Side-chain swaps in a minibinder against a YgjP-like metallopeptidase domain

The target was a YgjP-like metallopeptidase domain-containing protein from a Bacillota bacterium.

Target sequence: MDELAKNSDRIIINPNDLELLKKQGLPIKVIPPQTINELFEKRKEIIRDVLIKWYIARASKIVRQRVNRYCKLMDLFPKEVIIKDQKKRWASCSKDGTLRFNWRISMAPISIVDYIVVHELCHLKIKNHSTDFWKLVSIALPDYQKRRDWLKNNIGIFRL

Starting binder sequence: MFRELDENFTEEVFERYFEAALSYLEKGEKEKGFQALHVLFYLRRYHAGEKGISKPTPEYFDEEALEALEAVMEKAEEEQ

In silico complex, binder last:
């Protein structure tokens, strides 16, 4: 990698560094500097958008990794795993065995992602939230209630 | 290190560590920069009083994120 490429990777306030932010996969327009305060606020917005892209990529990587681990452990195998954007649900399990996960779950700690994954894997076998369903969850995650409570108390983290 | 940051968290402290995290992005150490930003933005939102955000503990974040945060804090301290 040449020296000019190293220098072009720096994130700074002026429009010439927006090329680095484009490397993060965001469609970013050139933003001329106006005032120092406006530049700080715009920089935070740009970084927030880049962080969202990182969360989306992280979701695909981590969720597939965790599904692969737990499906083997639990002997429950989905037909397909899809990462998508949905506003009202963290995950779902369709009748055909397709698991769908909201990319926003990647904002949560890995132990919470594990809970969400295990919960949906269990739906491959038990469709309702019966006593038997929670027994199945508890076999993989004996502390699942702590993780469920955390998720209930931390719903705001997903509104980035 | 995490507890100290949390207990002394201000907007000025956030801005300092935010700049250090950005420098890792500039160097091409993207995962380290993003892992640190992940922690920093959570703490900022918690201290801003956003609803539905509980006080995080170190166990909330995986080891990679905490290592990235530590690196960012250390880098920021060297630049003072």
């Amino acid at each position: 990698m040449d020296e000019l490429a190293k220098n072009s990777d720096r994130i700074i306030i002026n429009p010439n560094d927006l090329e680095l932010l484009k490397k993060q996969g965001l469609p970013i327009k050139v933003i001329p500097p106006q005032t120092i305060n406006e530049l700080f606020e715009k920089r935070k917005e740009i970084i927030r958008d880049v962080l969202i892209k990182w969360y989306i990529a992280r979701a695909s990587k981590i969720v597939r990794q965790r599904v692969n681990r737990y499906c083997k452990l639990m002997d429950l195998f989905p037909k397909e795993v899809i990462i998508k954007d949905q506003k009202k649900r963290w995950a779902s399990c369709s009748k055909d065995g397709t698991l769908r996960f909201n990319w926003r779950i990647s904002m949560a700690p890995i132990s919470i992602v594990d809970y969400i994954v295990v919960h949906e894997l269990c739906h491959l076998k038990i469709k309702n939230h019966s006593t038997d369903f929670w027994k199945l969850v508890s076999i993989a995650l004996p502390d699942y209630q702590k993780r469920r409570d955390w998720l209930k108390n931390n719903i705001g983290i997903f509104r980035l | 290190m995490f507890r100290e940051l949390d207990e002394n968290f201000t907007e000025e402290v956030f801005e300092r560590y935010f700049e250090a995290a950005l420098s890792y992005l500039e160097k091409g150490e993207k995962e380290k920069g993003f892992q640190a930003l992940h922690v920093l933005f959570y703490l900022r939102r918690y201290h801003a009083g956003e609803k539905g955000i509980s006080k995080p503990t170190p166990e909330y974040f995986d080891e990679e994120a905490l290592e990235a945060l530590e690196a960012v804090m250390e880098k920021a301290e060297e630049e003072q």

All structures and effects on binding described here came from computation rather than experiment.

The first mutant carried H38R. In the starting design, which served as the reference, binder His38 in helix 3 lay against target Trp54 and Tyr55 and hydrogen-bonded to Tyr55. Predicted affinity was essentially unchanged, and the swap was not kept. In a shifted pose, Arg38 touched target Tyr55 and Met107 and hydrogen-bonded to the Met107 backbone, which may have offset the contacts lost.

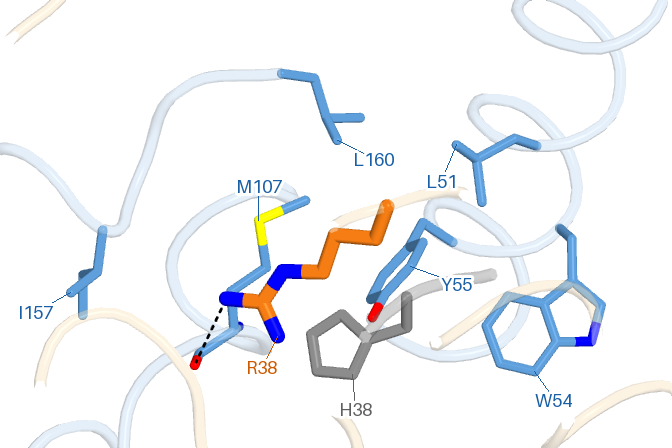
H38R near target Trp54, Tyr55 and Met107, with the old side chain in gray, the new one in orange and target residues in blue. Each close-up shows one of several predicted models, with close polar atoms joined by dashes; the discussion ignores those that don't recur across predictions.

R45L replaced a helix 3 arginine that rested on target Ile157 and hydrogen-bonded to the backbone of Gly156 and Ile157. The swap was expected to hurt binding and was dropped. The mutant could not be placed reliably on the target, but a leucine side chain cannot donate hydrogen bonds, which probably mattered.

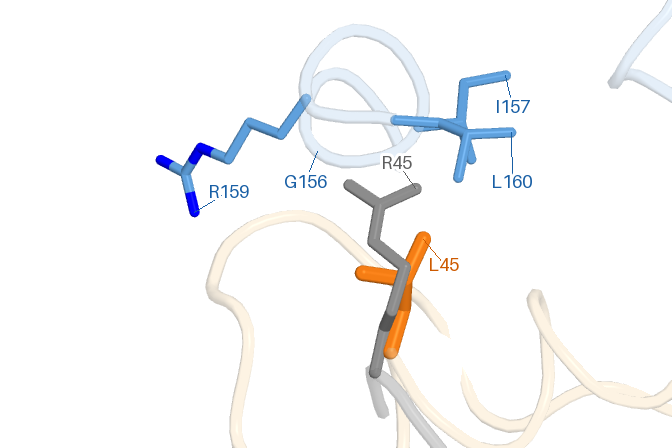
R45L beside target Gly156, Ile157, Arg159 and Leu160.

Binder Ile53, a loop residue that only grazed target Asn153, Asn154, Gly156 and Ile157, was changed by I53L. The mutant performed like the reference in silico and was set aside. Leu53 settled against target Gly156 as the pose moved, and the two similarly sized side chains seemed interchangeable here.

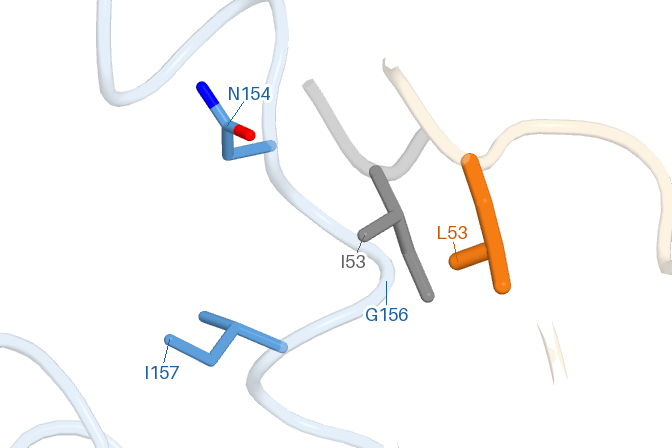
I53L with target Asn154, Gly156 and Ile157.

R3E and Y42W were made together. Binder Arg3 in helix 1 had no lasting contact with the target, while Tyr42 in helix 3 hydrogen-bonded to target Asn154 and touched Ile157. Predicted affinity increased, and this mutant became the reference. Glu3 likewise stayed out of the interface, whereas Trp42 packed against target Pro109, Trp150 and Ile157, and binder Tyr60 gained a hydrogen bond to Trp150. The larger ring plausibly covered this nonpolar patch better, although neither swap was tested alone.

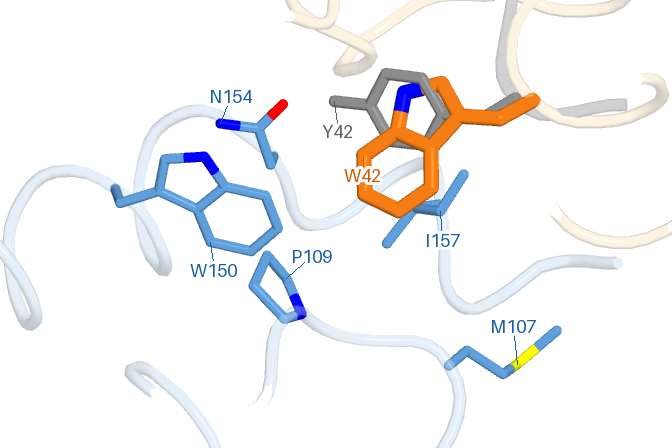
Y42W among target Pro109, Trp150, Asn154 and Ile157.

Y60F removed the hydroxyl from a loop tyrosine that lay on target Pro109 and Trp150 and hydrogen-bonded to the latter. Predicted affinity hardly moved, so the reference stood. Phe60 kept only the packing against Trp150. The hydrogen bond appeared dispensable, though new polar contacts elsewhere may have compensated.

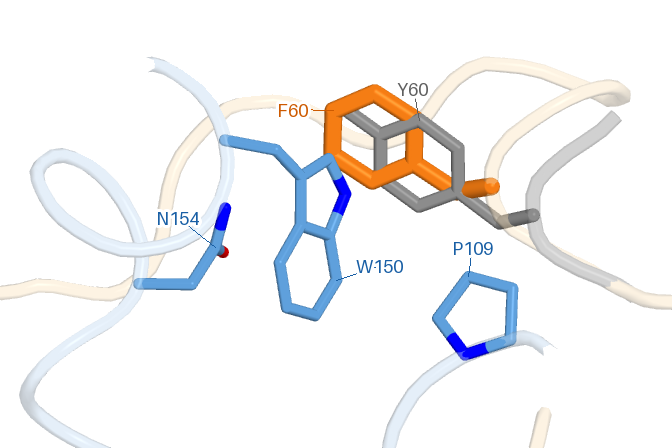
Y60F next to target Pro109, Trp150 and Asn154.

Another mutant combined F34V and S54H. Binder Phe34 in helix 3 sat against target Val50, Leu51 and Trp54, and binder Ser54, in the loop, hydrogen-bonded to target Asn154. The pair was predicted to diminish binding sharply and was discarded. No dependable model of the complex emerged. Valine may have been too small for the hydrophobic patch, or histidine too bulky for the serine's place, and the two effects could not be separated.

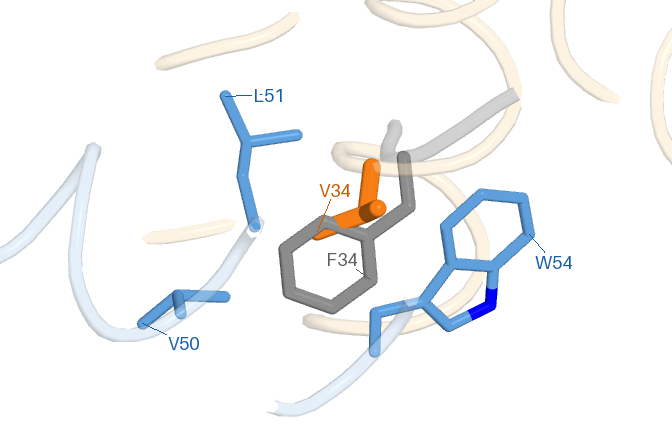
F34V facing target Val50, Leu51 and Trp54.

L25W was paired with R45Q. Binder Leu25 in helix 2 touched target Leu20, and Arg45 hydrogen-bonded to the backbone of target Gly156 and Ile157 while leaning on Ile157 and Leu160. This mutant underperformed in silico and was not retained. The pose changed, with Trp25 meeting target Val50 and Gln45 only brushing Gly156. Losing the arginine's hydrogen bonds was a likely cause, in line with R45L, but the tryptophan may have contributed.

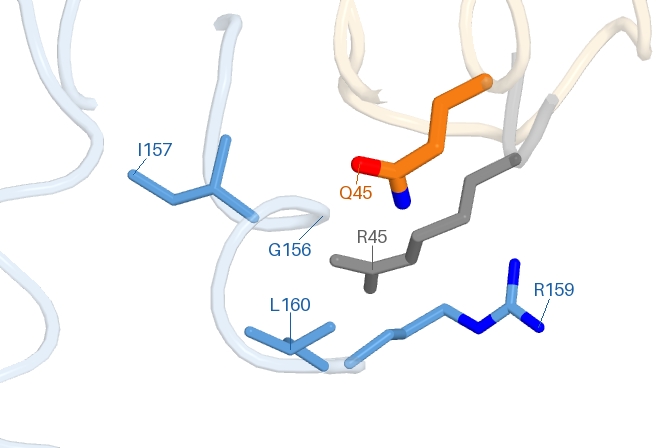
R45Q with target Gly156, Ile157, Arg159 and Leu160.

Y60L put an aliphatic side chain in place of the tyrosine that packed against target Pro109 and Trp150 and hydrogen-bonded to Trp150. It was expected neither to help nor to hurt, and Tyr60 stayed. Leu60 still reached both target residues, suggesting that hydrophobic contact counted for more here than the ring or hydroxyl.

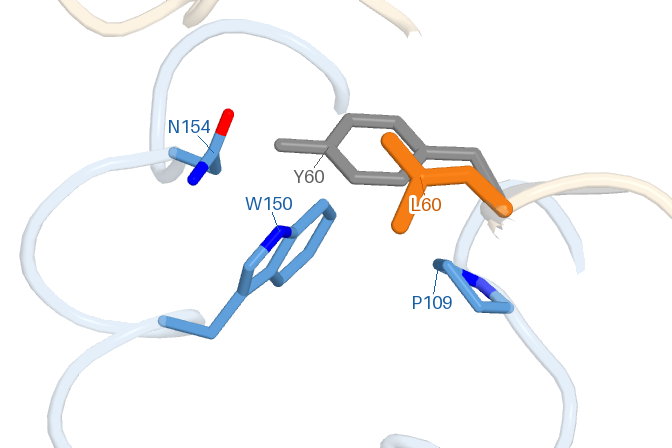
Y60L beside target Pro109, Trp150 and Asn154.

In L22R, the residue replaced was a helix 2 leucine resting on target Ile47. Predicted affinity was about that of the reference, and the swap went no further. Arg22 touched target Asn16, Arg43 and Ile47, its long aliphatic stem perhaps standing in for leucine. The salt bridge from binder Glu11 to target Lys44 disappeared without a net predicted cost.

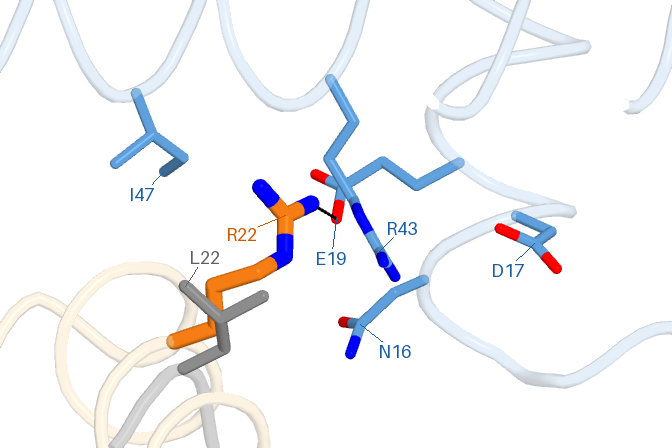
L22R near target Asn16, Arg43 and Ile47.

H38W enlarged the histidine that by then contacted target Trp54, Tyr55 and Met107 and hydrogen-bonded to Tyr55. Predicted affinity decreased steeply, and the mutant was rejected. Trp38 touched target Tyr55, Met107 and Ile157 but formed no hydrogen bond, and binder Arg45 lost its packing on Ile157. Since arginine had been tolerated, the site probably suited a hydrogen-bonding partner that was slimmer or more flexible than an indole.

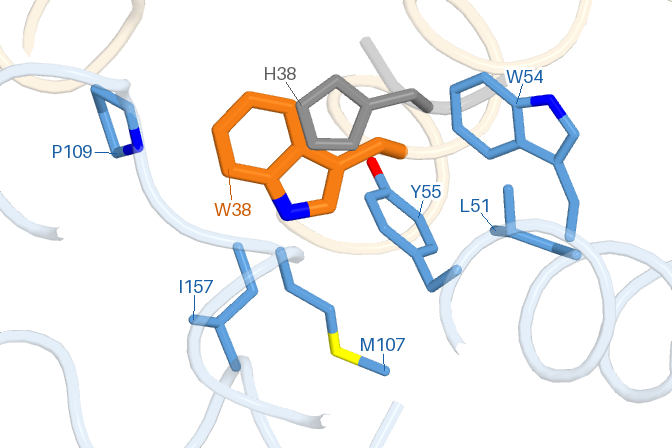
H38W among target Trp54, Tyr55, Met107 and Ile157.

R45D reversed the charge of the arginine that engaged the backbone of target Gly156 and Ile157 and lay along Ile157 and Leu160. Predicted affinity was far lower, so Arg45 was retained. The mutant's position on the target was uncertain. A short, negative side chain would be a poor partner for the backbone carbonyl oxygens that arginine presumably bound.

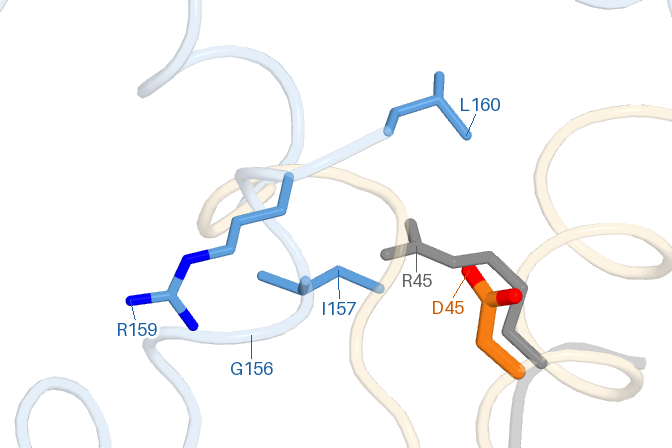
R45D overlaid on the reference pose, with target Gly156, Ile157, Arg159 and Leu160.

R45E placed a longer acidic residue at the same site, where the arginine met target Gly156, Ile157 and Leu160. This mutant underperformed in silico by a wide margin and was abandoned. Glu45 made no persistent target contact, and the backbone hydrogen bond between binder Gly52 and target Gly156 vanished. Taken together, the swaps at this position pointed to a need for a long, positively charged hydrogen-bond donor.

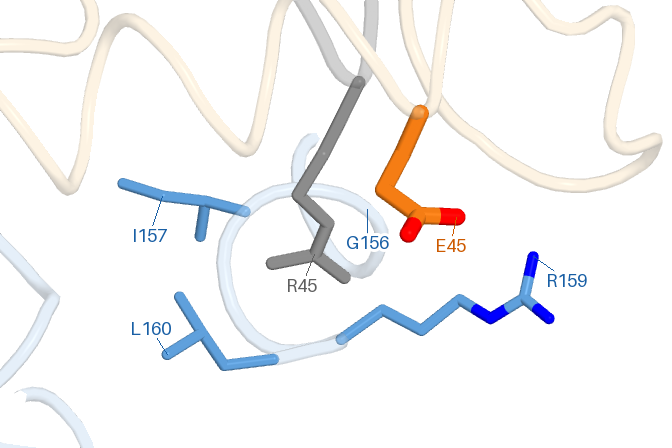
R45E by target Gly156, Ile157, Arg159 and Leu160.

R44K altered binder Arg44 in helix 3, which sat near the similarly charged target Lys44. The swap was predicted to boost binding and joined R3E and Y42W in the new reference. The binder's lysine remained close to the target's, so the contacts did not explain the gain.

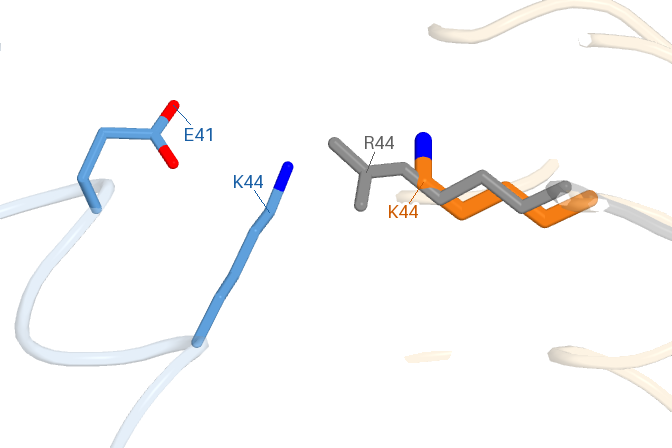
R44K on the binder, opposite target Glu41 and Lys44.

Q35V replaced a helix 3 glutamine that lay against target Trp54. It was expected to hurt binding considerably and was left out. Val35 still touched Trp54, but binder His38 no longer did. Valine is short, branched and less favorable in helices, so it may have disturbed the local fit, although the contact changes were modest for so large an effect.

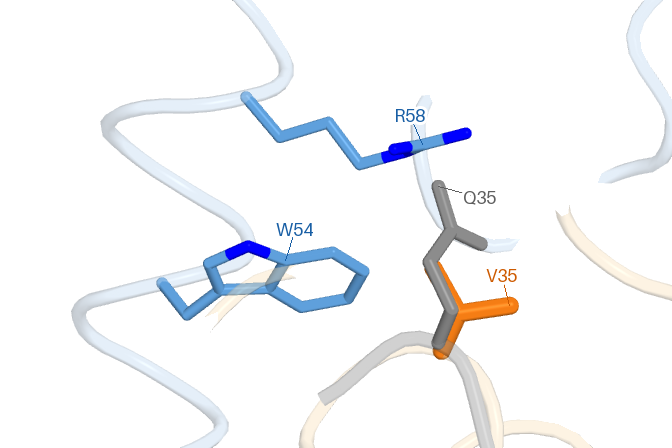
Q35V with target Trp54 and Arg58.

E26Q neutralized a helix 2 glutamate that touched and hydrogen-bonded to target Asn16, while its backbone bonded to target Lys23. Predicted affinity stayed level, and the reference was unchanged. Gln26 reproduced these contacts, implying that they did not depend on charge.

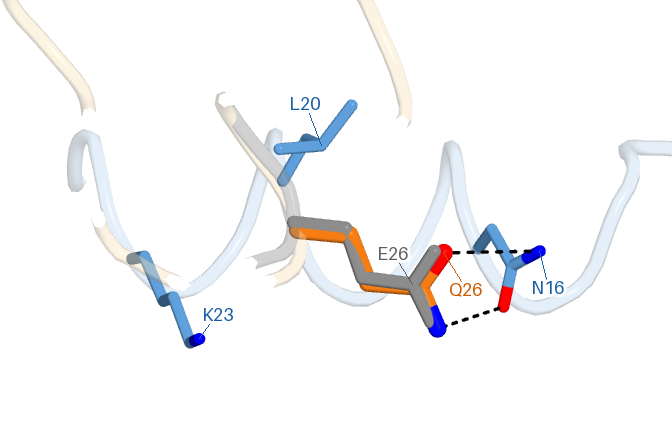
E26Q near target Asn16, Leu20 and Lys23.

L25Q introduced a polar side chain where binder Leu25 had touched target Leu20. The mutant roughly matched the reference in silico and was not adopted. Gln25 had no regular partner on the target, so the leucine's contact had apparently contributed little.

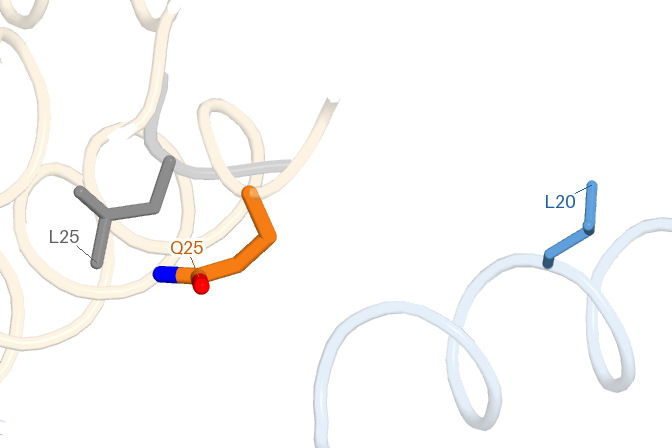
L25Q beside target Leu20.

W42L shrank the tryptophan that spanned target Pro109, Trp150 and Ile157. Predicted affinity was lower, and Trp42 was kept. Leu42 scarcely reached Ile157, and binder Tyr60 lost its hydrogen bond to Trp150. Hydrophobicity alone seemed insufficient without a ring broad enough to bridge the patch.

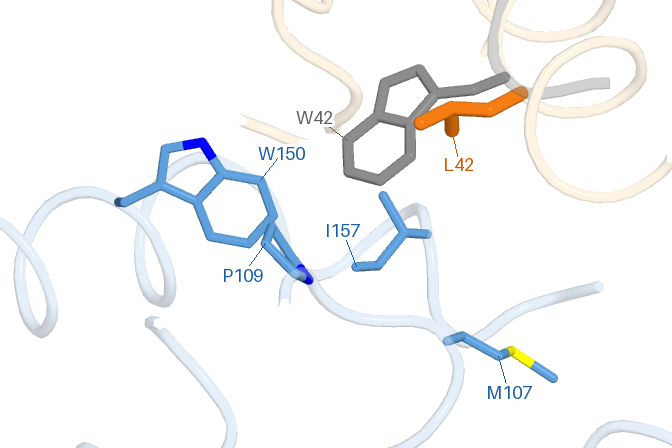
W42L among target Met107, Pro109, Trp150 and Ile157.

E15F exchanged a helix 2 glutamate, salt-bridged to target Lys44, for an aromatic residue. Predicted affinity increased greatly, and the mutant became the reference. In an altered pose, Phe15 nestled against target Ile36, Leu39 and Phe40, while binder Phe18 moved from target Ile47 to Phe40 and Arg43. Burying this hydrophobic surface probably outweighed the salt bridge, since charge pairs near solvent often contribute little.

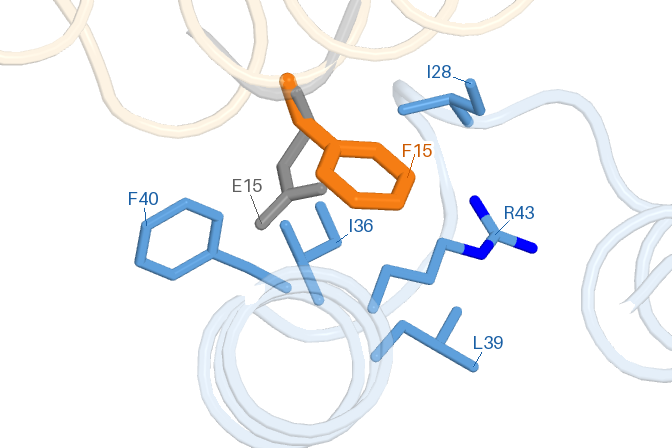
E15F near target Ile36, Leu39, Phe40 and Arg43, with the earlier binder superimposed on the mutant's pose.

Y60T shortened the loop tyrosine that packed against target Pro109 and Trp150 and hydrogen-bonded to Trp150. The swap was predicted to diminish binding severely and was discarded. As the pose shifted, Thr60 kept Pro109 and made a backbone hydrogen bond with target Ile110, but it missed Trp150, and binder Trp42 came away from target Ile157. Phenylalanine and leucine, tolerated in an earlier reference, had both reached Trp150, so threonine was probably too small and polar.

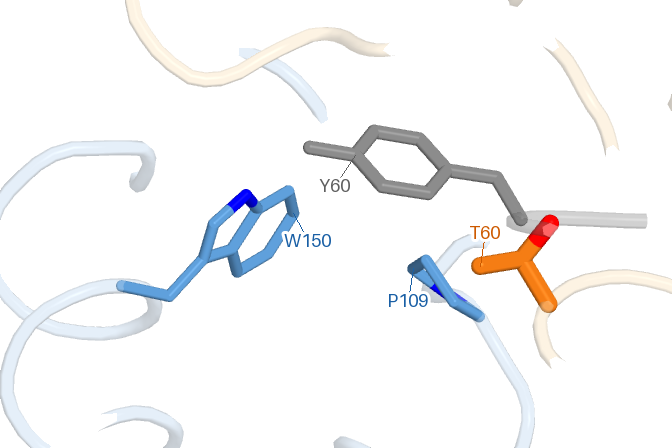
Y60T with target Pro109 and Trp150.

The best design overall carried R3E, E15F, Y42W and R44K. Its predicted affinity was far higher than that of the starting binder, and its interface was modelled with confidence.

Final binder sequence: MFEELDENFTEEVFFRYFEAALSYLEKGEKEKGFQALHVLFWLKRYHAGEKGISKPTPEYFDEEALEALEAVMEKAEEEQ

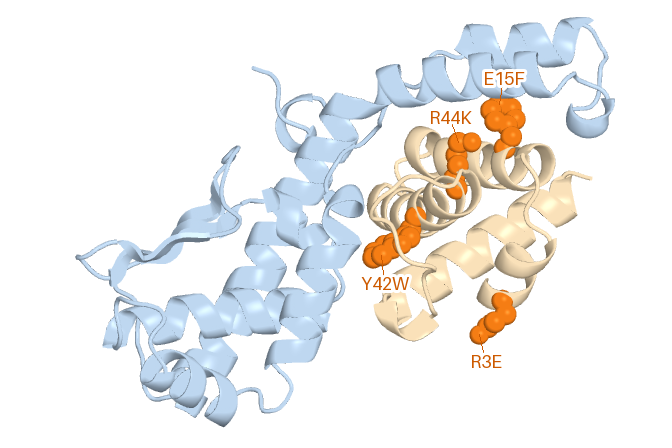
The final complex, with the target in pale blue, the binder in pale orange and side chains that differ from the start as orange spheres.

The predictions favored a binder that covered the target's nonpolar patches with large side chains. These were phenylalanine at binder position 15 against target Ile36, Leu39 and Phe40, tryptophan at 42 across Pro109, Trp150 and Ile157, and tyrosine, phenylalanine or leucine at 60 against Trp150. Binder Phe34 on target Val50, Leu51 and Trp54, and binder Ser54 at target Asn154, also seemed worth preserving, although they were only changed together.

Among polar residues of the binder, the predictions favored arginine at 45 for the target backbone around Gly156 and Ile157, histidine or arginine at 38 near target Tyr55 and Met107, and glutamine at 35 against target Trp54. Lysine was preferred to arginine at 44, for unclear reasons, while positions 22, 25, 26 and 53 each accepted an alternative. The predictions argued against replacing binder Arg45, especially with an acid, and against tryptophan at 38, valine at 35, leucine at 42 and threonine at 60.